The target was a bacterial nucleotidyltransferase: MSIKEIKDKLAKYFSTRPEIKVGYIFGSKAKGEKNRLSDIDVAILIDEKKATKNLSYRYKAKVLTELMGILRTQKVDLVILNESPLFLCFRVIRDGLILYSKDEIKRIRFEVKIMSRYLDRKFYYDRHVNLSLATIAKEGIL

The starting binder was a nanobody (VHH), numbered sequentially along its chain: DVQLVESGGGLVQPGGSLRLSCAASESIANINLLAWYRQGPGEQRELVAVILSGGPSIYADSVKGRFTISRDNAKNMVYLLMSNLRPEDTAVYYCNRFLHEPWGQGTQVTVSS

In silico complex, binder last:
Amino acid sequence: MSIKEIKDKLAKYFSTRPEIKVGYIFGSKAKGEKNRLSDIDVAILIDEKKATKNLSYRYKAKVLTELMGILRTQKVDLVILNESPLFLCFRVIRDGLILYSKDEIKRIRFEVKIMSRYLDRKFYYDRHVNLSLATIAKEGIL
Amino acid sequence: DVQLVESGGGLVQPGGSLRLSCAASESIANINLLAWYRQGPGEQRELVAVILSGGPSIYADSVKGRFTISRDNAKNMVYLLMSNLRPEDTAVYYCNRFLHEPWGQGTQVTVSS
């Protein structure tokens, strides 16, 4: 299944779920991985007010099952970025493809925050880049 | 991986302008972070600018106010508009996804003193 086909199917699905703000594909499929047996790695950013610990487990299982149906494969992984570790969030925003967004301001604020936090933890990146990112995160987009 | 090919470098006088182009082999519409880097003679490669999809652009302090990064997703192009060029801007300029390897051949910019 091509990236275009995956994007079209997933974008349609995400548009039916009001809590999903941003959707990504990442991992080997996003990089054009030659191994067609690789999992389709999907990441979503959801409305935090609707995420709860107990409902999040059942919610994730439900969304994953629906994604498997839409993509006609069980080789699908789902990541909810709201609860994911920093390194995984950074990999998604750096290496992934944006499939869907209904809230660009929330997406940009999230991504700048993740970049700033990741670069602060590494310490070995260009100091000017770190200062610029921290300034943008502090001042926001608006 | 998307292949990114730089062009538009050349010889320019101090105070002059150049526009660098970066052509992508595949659609960049879904690629979030695109960047320009440069490497001057005897120097390490440094980040010049980053642009998020639909979002802000971030610049190194040395170029802020003089350089503008932009992207055209429909044409699969990334641009770097360089104004008020200085001799210290002399470098090979590279386009890539932010913090990705490998690097292309780059495009040489020479600002004559």
């Amino acid at each position: 299944m091509s990236i275009k086909e995956i994007k079209d199917k997933l974008a349609k699905y995400f548009s039916t779920r009001p809590e999903i703000k941003v959707g990504y594909i990442f991992g080997s499929k996003a990089k054009g991985e030659k191994n067609r047996l690789s999992d389709i790695d999907v990441a979503i950013l959801i409305d935090e007010k609707k995420a709860t610990k107990n409902l999040s487990y059942r919610y994730k299982a439900k969304v994953l099952t629906e994604l498997m149906g839409i993509l006609r494969t069980q080789k699908v992984d789902l990541v909810i970025l709201n609860e994911s570790p920093l390194f995984l969030c950074f990999r998604v925003i750096r290496d992934g493809l944006i499939l869907y967004s209904k809230d660009e301001i929330k997406r940009i604020r999230f991504e700048v925050k993740i970049m700033s936090r990741y670069l602060d933890r590494k310490f070995y990146y260009d100091r000017h880049v770190n200062l610029s990112l921290a300034t943008i995160a502090k001042e926001g987009i608006l | 991986d998307v292949q990114l090919v730089e062009s538009g470098g050349g010889l320019v006088q101090p105070g002059g302008s150049l526009r660098l182009s970066c052509a992508a082999s595949e659609s960049i519409a879904n690629i979030n972070l695109l960047a320009w880097y440069r490497q001057g003679p005897g120097e390490q490669r440094e980040l010049v600018a980053v642009i998020l999809s639909g979002g802000p652009s971030i610049y190194a302090d040395s170029v802020k106010g003089r350089f503008t990064i932009s992207r055209d997703n429909a044409k699969n192009m990334v641009y770097l508009l360089m104004s008020n060029l200085r001799p210290e801007d002399t470098a090979v300029y590279y386009c890539n996804r932010f913090l990705h390897e490998p690097w292309g051949q780059g495009t040489q910019v020479t600002v004559s003193s």

All structures and outcomes here were computed by a model, and none was measured in an experiment.

## Step 1: Leu33 and Gly55

With p.Leu33Phe and p.Gly55Arg in the binder, the complex was predicted to be less stable. Leu33, in CDR1, had rested against target Met115, while Gly55, in CDR2, had only grazed target Ile108. Both replacements added bulk and may have crowded the interface, but the variant had no reliable pose to show whether either did. The starting design remained the baseline, the best design so far.

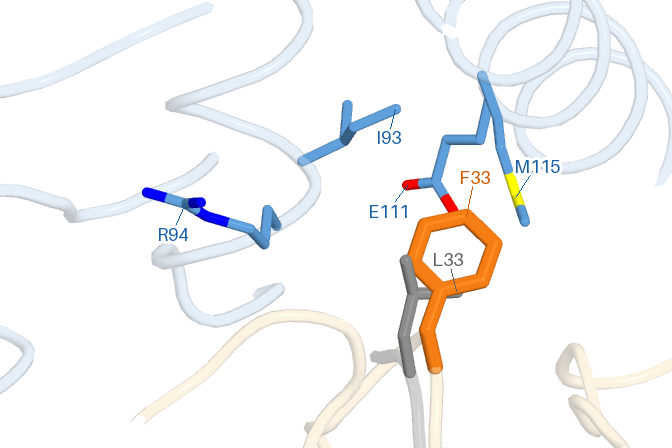
Binder p.Leu33Phe near target Ile93, Arg94, Glu111 and Met115, with the old side chain in gray, the new one in orange and target residues in blue. Dashes in these pictures mark polar contacts in a single prediction; the description keeps to bonds found in a majority of the models.

## Step 2: Asn32 and Phe98

The modelled effect of p.Asn32Arg with p.Phe98Tyr was to weaken binding. Asn32, in CDR1, had hydrogen-bonded to the target's Ile93 backbone, Arg107 and Glu111, and packed against its Ile98. The binder's Phe98, in CDR3, had lightly touched target Arg94, Met115 and Leu119. The model could not place the variant with confidence, and the two replacements could not be judged separately. Neither was kept.

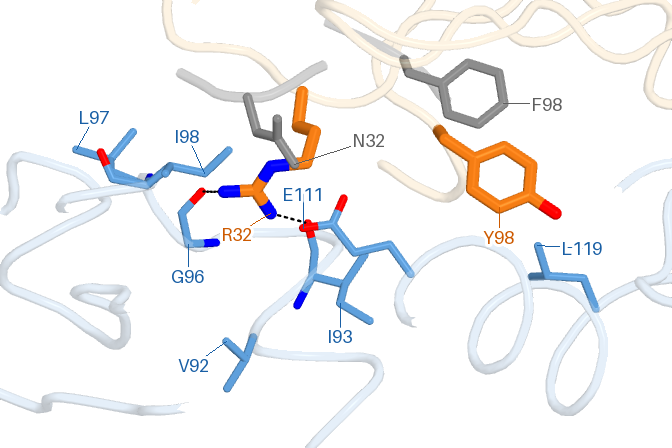
Binder p.Asn32Arg and p.Phe98Tyr with target Ile93, Ile98, Glu111 and Leu119.

## Step 3: Asn32

The p.Asn32Lys variant was expected to be less able to bind the target, and it was dropped. No dependable pose emerged. Asparagine's short amide can both donate and accept hydrogen bonds, which suited a site shared by a backbone group, Arg107 and Glu111 of the target. Lysine, like arginine, is longer, positively charged and only a donor, so it probably could not serve all those partners.

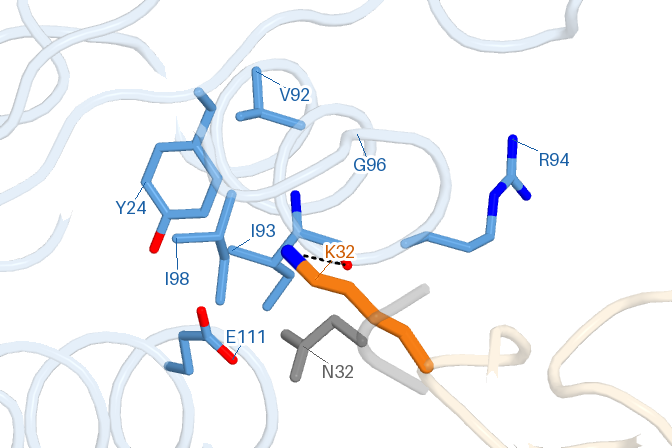
Binder p.Asn32Lys with target Ile93, Ile98 and Glu111.

## Step 4: Arg97

Assuming the binder acquired p.Arg97His, the computed complex was less stable. Arg97, in CDR3, had formed a hydrogen bond to the backbone of target Asp95. The shorter histidine may have been unable to reach that far, though the pose was too uncertain to tell. Arginine stayed.

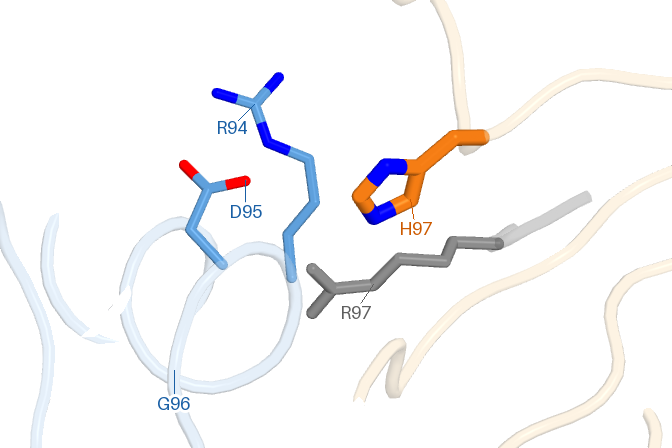
Binder p.Arg97His with target Arg94, Asp95 and Gly96.

## Step 5: Leu33

What p.Leu33Gly did to predicted binding was weaken it, and the variant had no trustworthy pose. Glycine removed the side chain that had lain against target Met115 and could also have loosened CDR1. Alongside the earlier phenylalanine variant, this suggested a preference for a medium-sized hydrophobic residue. The baseline was unchanged.

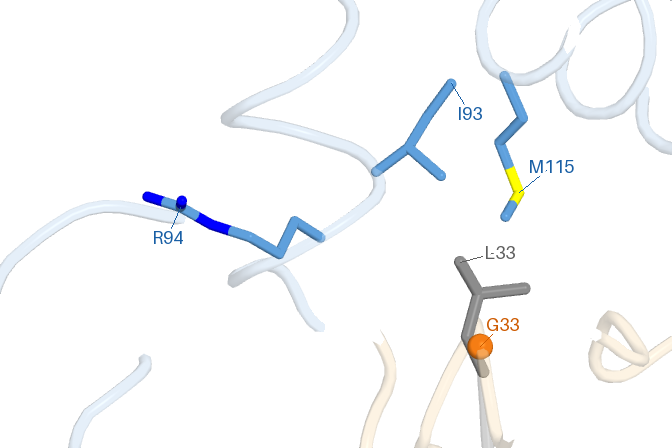
Binder p.Leu33Gly with target Ile93, Arg94 and Met115.

## Step 6: Leu99

The p.Leu99Glu variant was predicted to be far better able to bind the target. Leu99, in CDR3, had packed against target Phe90. Glutamate instead formed salt bridges with target Arg94 and Lys122, hydrogen-bonded to Tyr118, and packed against Tyr118 and Lys122. The gain probably came from offering a carboxylate to two positive charges and a hydroxyl, which leucine could not satisfy.

The binder also shifted on the target. Its Phe98 now packed against target Tyr118, while its Asn30 lost hydrogen bonds to the backbone of target Ile98 and its Asn32 stopped packing on that residue. This variant became the baseline.

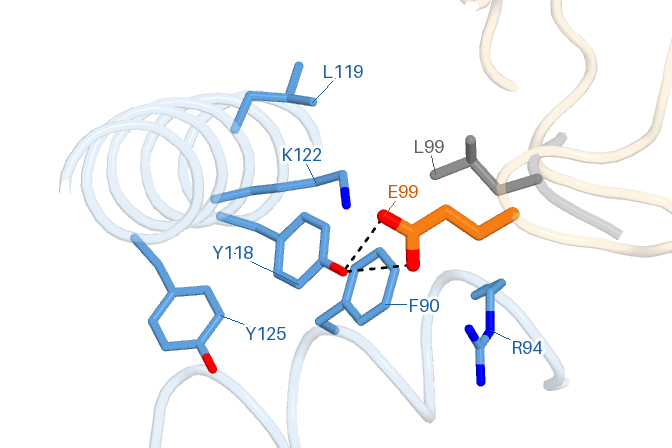
Binder p.Leu99Glu with target Phe90, Arg94, Tyr118 and Lys122.

## Step 7: Pro56 and Glu101

Once the binder acquired p.Pro56Ala and p.Glu101Asp, the modelled complex was more stable, and both were carried forward. Pro56, in CDR2, had packed against target Ile108 and Val112, which alanine only brushed. Position 101, in CDR3, made no lasting target contact as either acid. Binder Ser53 traded a backbone hydrogen bond to target Arg107 for one from its side chain. These contacts did not explain the gain, and neither replacement could be credited alone.

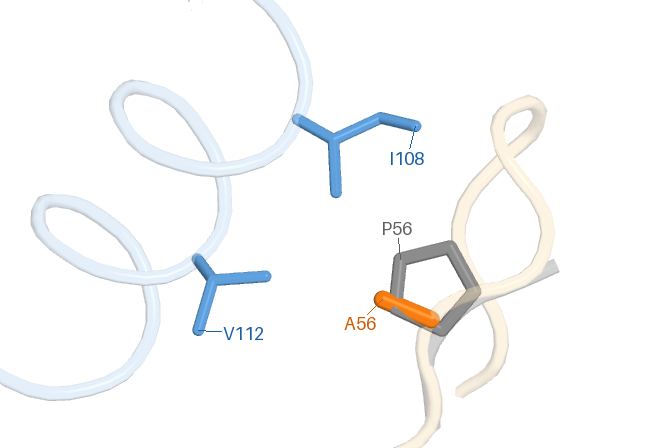
Binder p.Pro56Ala with target Ile108 and Val112.

## Step 8: Glu99

The computed effect of p.Glu99Trp was to weaken binding greatly. Glu99 had engaged target Arg94, Tyr118 and Lys122, whereas the tryptophan variant could not be positioned reliably. A large neutral ring cannot form salt bridges, which likely accounted for much of the loss. Glutamate was retained.

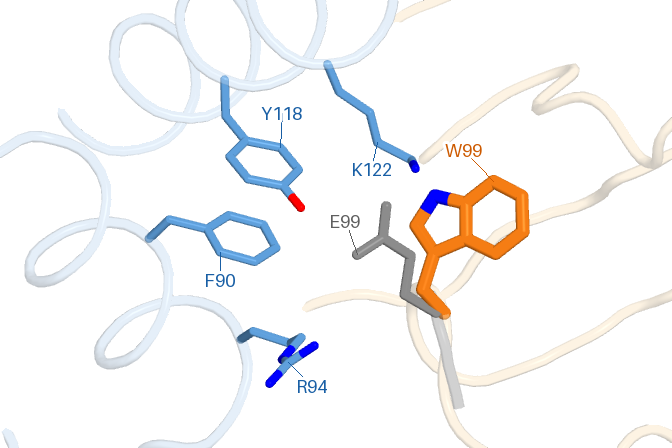
Binder p.Glu99Trp with target Phe90, Arg94, Tyr118 and Lys122.

## Step 9: Asn30 and Ser53

Together, p.Asn30Asp and p.Ser53Pro were expected to leave the binder far less able to bind, and both were discarded. Asn30, in CDR1, had rested on Leu97 in a target strand, and Ser53, in CDR2, had hydrogen-bonded to target Arg107. Aspartate brought charge to a hydrophobic contact, while proline removed a hydroxyl and constrained the backbone. Either might have hurt, and no credible pose distinguished them.

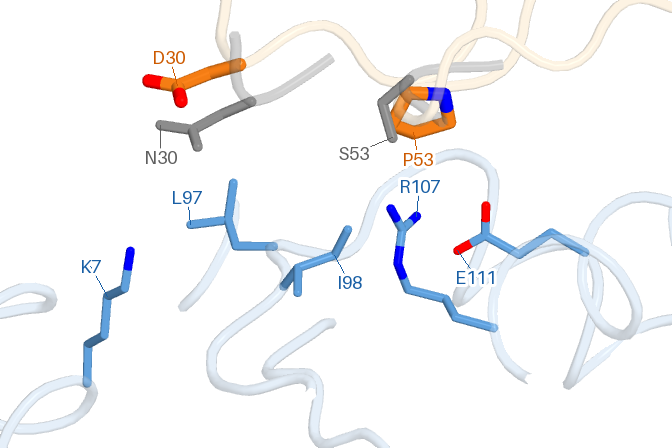
Binder p.Ser53Pro and p.Asn30Asp with target Leu97, Ile98, Arg107 and Glu111.

## Step 10: Ile58

With p.Ile58Phe in the binder, the complex was predicted to be more stable. Ile58, in CDR2, had packed against target Met115 and Leu119. Phenylalanine kept both contacts and extended them to Val112 and Ser116, so its broad ring probably covered this largely nonpolar helical face more fully. Binder Leu47 lost its packing on target Leu119, and Ser53 its hydrogen bond to target Arg107. The variant nevertheless became the baseline.

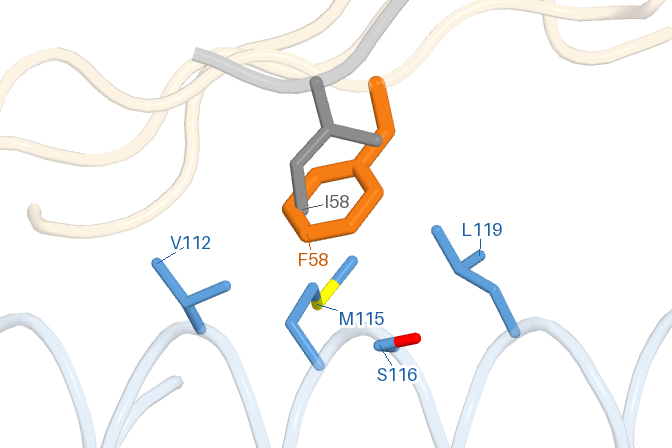
Binder p.Ile58Phe with target Val112, Met115, Ser116 and Leu119.

## Step 11: Phe58 and Glu99

What p.Phe58Thr and p.Glu99Tyr did to modelled binding was weaken it sharply, leaving the pose unresolved. Threonine was smaller and more polar than the ring that had covered the target's Val112 to Leu119 patch, and tyrosine lacked the charge that had paired with target Arg94 and Lys122. Both losses plausibly contributed, in unknown shares. The baseline stood.

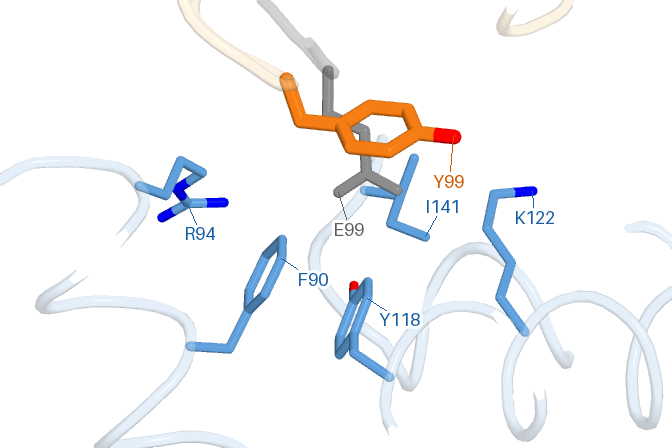
Binder p.Glu99Tyr with target Phe90, Arg94, Tyr118 and Lys122.

## Step 12: Asn32 and Glu99

The variant with p.Asn32Gly and p.Glu99Met was predicted to be far less able to bind. Gly32 merely skimmed target Ile93 and Gly96, where asparagine had hydrogen-bonded to the Ile93 backbone and Glu111. Met99 packed against target Phe90 and Arg94, without glutamate's salt bridges or its bond to Tyr118.

In a shifted pose, binder Asn30 regained its hydrogen bonds to the target's Ile98 backbone and Leu33 packed on target Ile93, while Phe58 left target Val112. The gains apparently could not offset the polar contacts lost at the two replaced positions, and the pair was set aside.

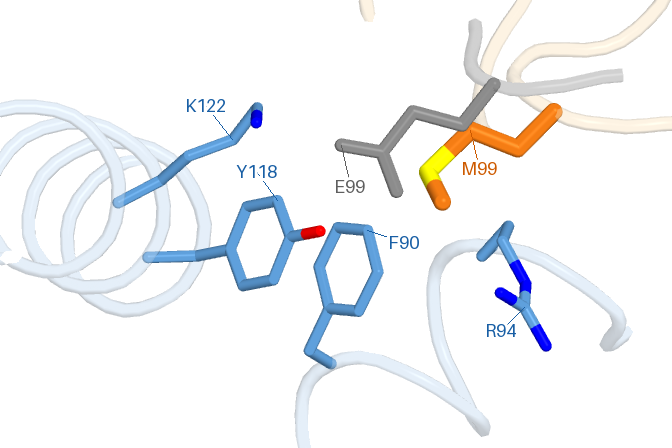
Binder p.Glu99Met with target Phe90, Arg94, Tyr118 and Lys122.

## Step 13: Phe98

Assuming the binder acquired p.Phe98Leu, the computed complex was less stable. Phe98 had by then been packing against target Phe90, Met115, Tyr118 and Leu119, and leucine kept only Phe90. The binder moved, bringing its Leu33 onto target Phe90 and its Leu47 and Ala60 onto target Phe123. However, its Val50 left target Met115, and Glu99 lost the salt bridge to target Lys122. Leucine seemed too small to span the site, and phenylalanine stayed.

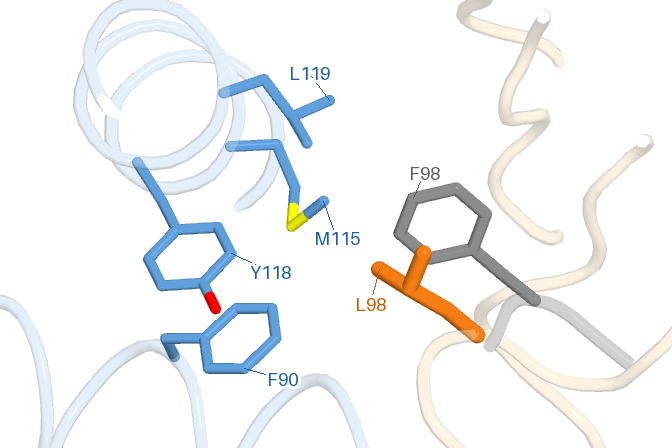
Binder p.Phe98Leu with target Phe90, Met115, Tyr118 and Leu119.

## Step 14: Phe58

The predicted effect of p.Phe58Tyr was to weaken binding greatly. Of phenylalanine's target partners, tyrosine kept Leu119 but lost Val112, Met115 and Ser116. Binder Leu33 also came off target Met115, and the salt bridge from Glu99 to target Lys122 disappeared. The added hydroxyl may have been hard to accommodate against a mostly hydrophobic surface, displacing the ring and disturbing other contacts. The replacement was not kept.

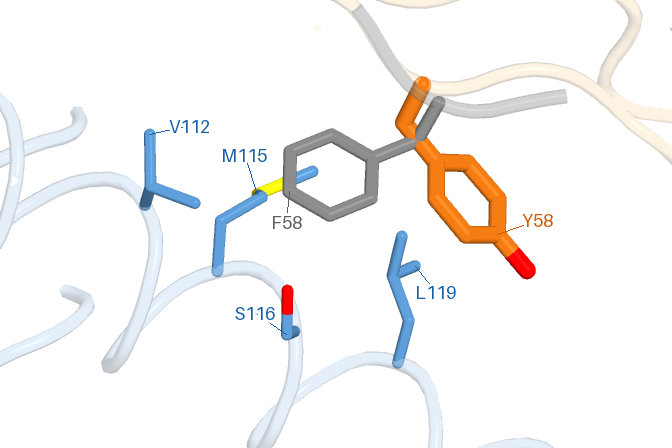
Binder p.Phe58Tyr with target Val112, Met115, Ser116 and Leu119.

## Step 15: Gly54

The p.Gly54Ala variant was expected to be about as able to bind as the baseline. Gly54, in CDR2, had made only glancing contact with target Arg107 and Ile108, and alanine's methyl group packed against Ile108. That small addition apparently counted for little, so the baseline kept glycine.

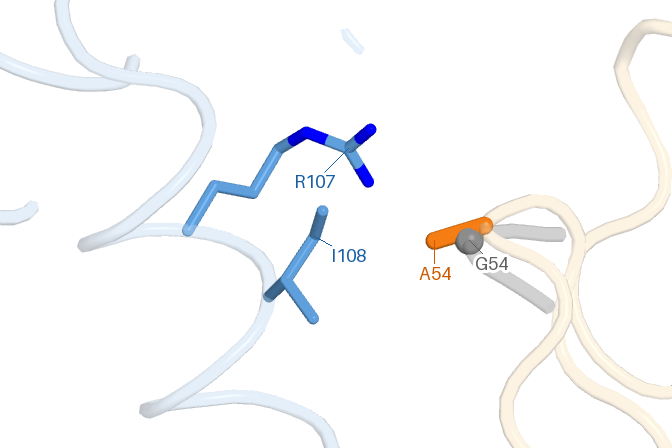
Binder p.Gly54Ala with target Arg107 and Ile108.

## Step 16: Leu33 and Gly54

Once the binder acquired p.Leu33Tyr and p.Gly54Met, the modelled complex was far less stable, with no convincing pose. Leu33 had packed against target Arg94 and Met115, and Gly54 had lain beside target Arg107 and Ile108. Crowding at either site was plausible and would fit the earlier phenylalanine variant at position 33, but neither replacement was tested alone. Both were dropped.

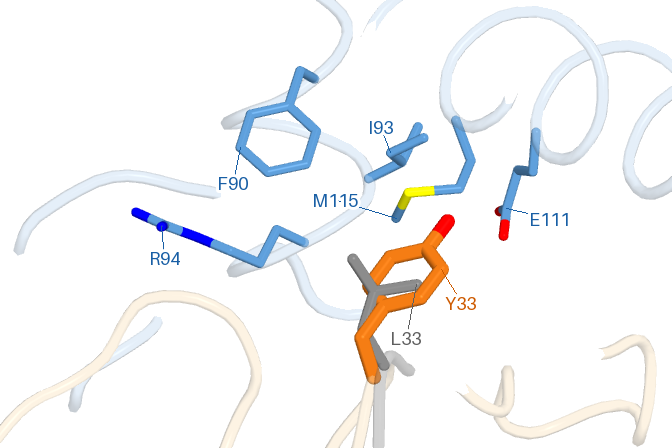
Binder p.Leu33Tyr with target Phe90, Ile93, Arg94, Glu111 and Met115.

## Step 17: Val50 and Phe58

What p.Val50Gln and p.Phe58Leu did to predicted binding was weaken it severely, and the model found no firm placement. Val50, in CDR2, had packed against target Met115, where glutamine offered a polar amide. Leucine, like the original isoleucine, probably covered less of the neighboring helical face than Phe58 had. Their effects could not be separated, and neither was adopted.

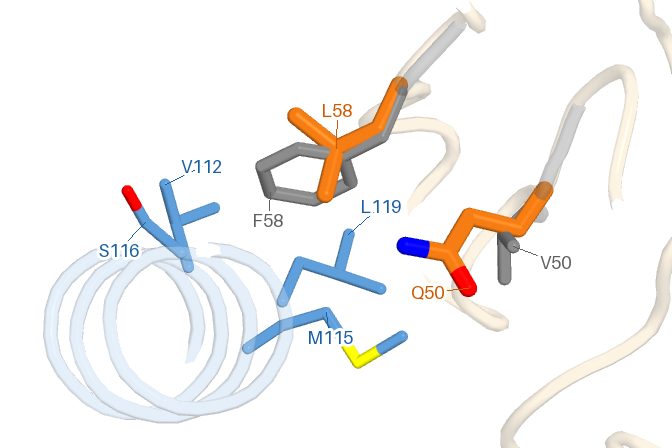
Binder p.Phe58Leu and p.Val50Gln, laid onto the earlier design's pose, with target Val112, Met115, Ser116 and Leu119.

## What the predictions favored

The best design overall came from step 10 and carried p.Pro56Ala, p.Ile58Phe, p.Leu99Glu and p.Glu101Asp. Its interface was modelled with confidence, and it was predicted to bind far better than the starting design.

Its sequence was: DVQLVESGGGLVQPGGSLRLSCAASESIANINLLAWYRQGPGEQRELVAVILSGGASFYADSVKGRFTISRDNAKNMVYLLMSNLRPEDTAVYYCNRFEHDPWGQGTQVTVSS

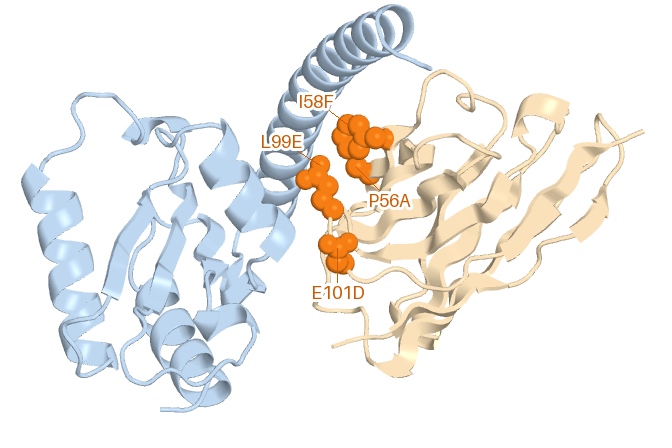
The whole final complex, with the target in pale blue, the binder in pale orange and the side chains that differ from the start as orange spheres.

The predictions favored a binder that met a mostly helical target surface with both charge and hydrophobic packing. The clearest preference was for glutamate at binder position 99, facing target Arg94, Lys122 and Tyr118. Phenylalanine was favored at position 58, across target Val112, Met115, Ser116 and Leu119, and at position 98, against target Phe90, Met115, Tyr118 and Leu119.

Binder Leu33, Val50 and Leu52 completed the hydrophobic cover around target Met115. Asn32 supplied a short amide for the target's Ile93 backbone and Glu111, while Asn30 and His100 rested on target Leu97 and Arg94, respectively.

The predictions argued against a neutral residue at binder position 99, tyrosine or a smaller side chain at 58, leucine at 98, lysine at 32, glycine at 33 and histidine at 97. Aromatic rings at 33, arginine or glycine at 32 and glutamine at 50 also looked unfavorable, though they were seen only in paired replacements.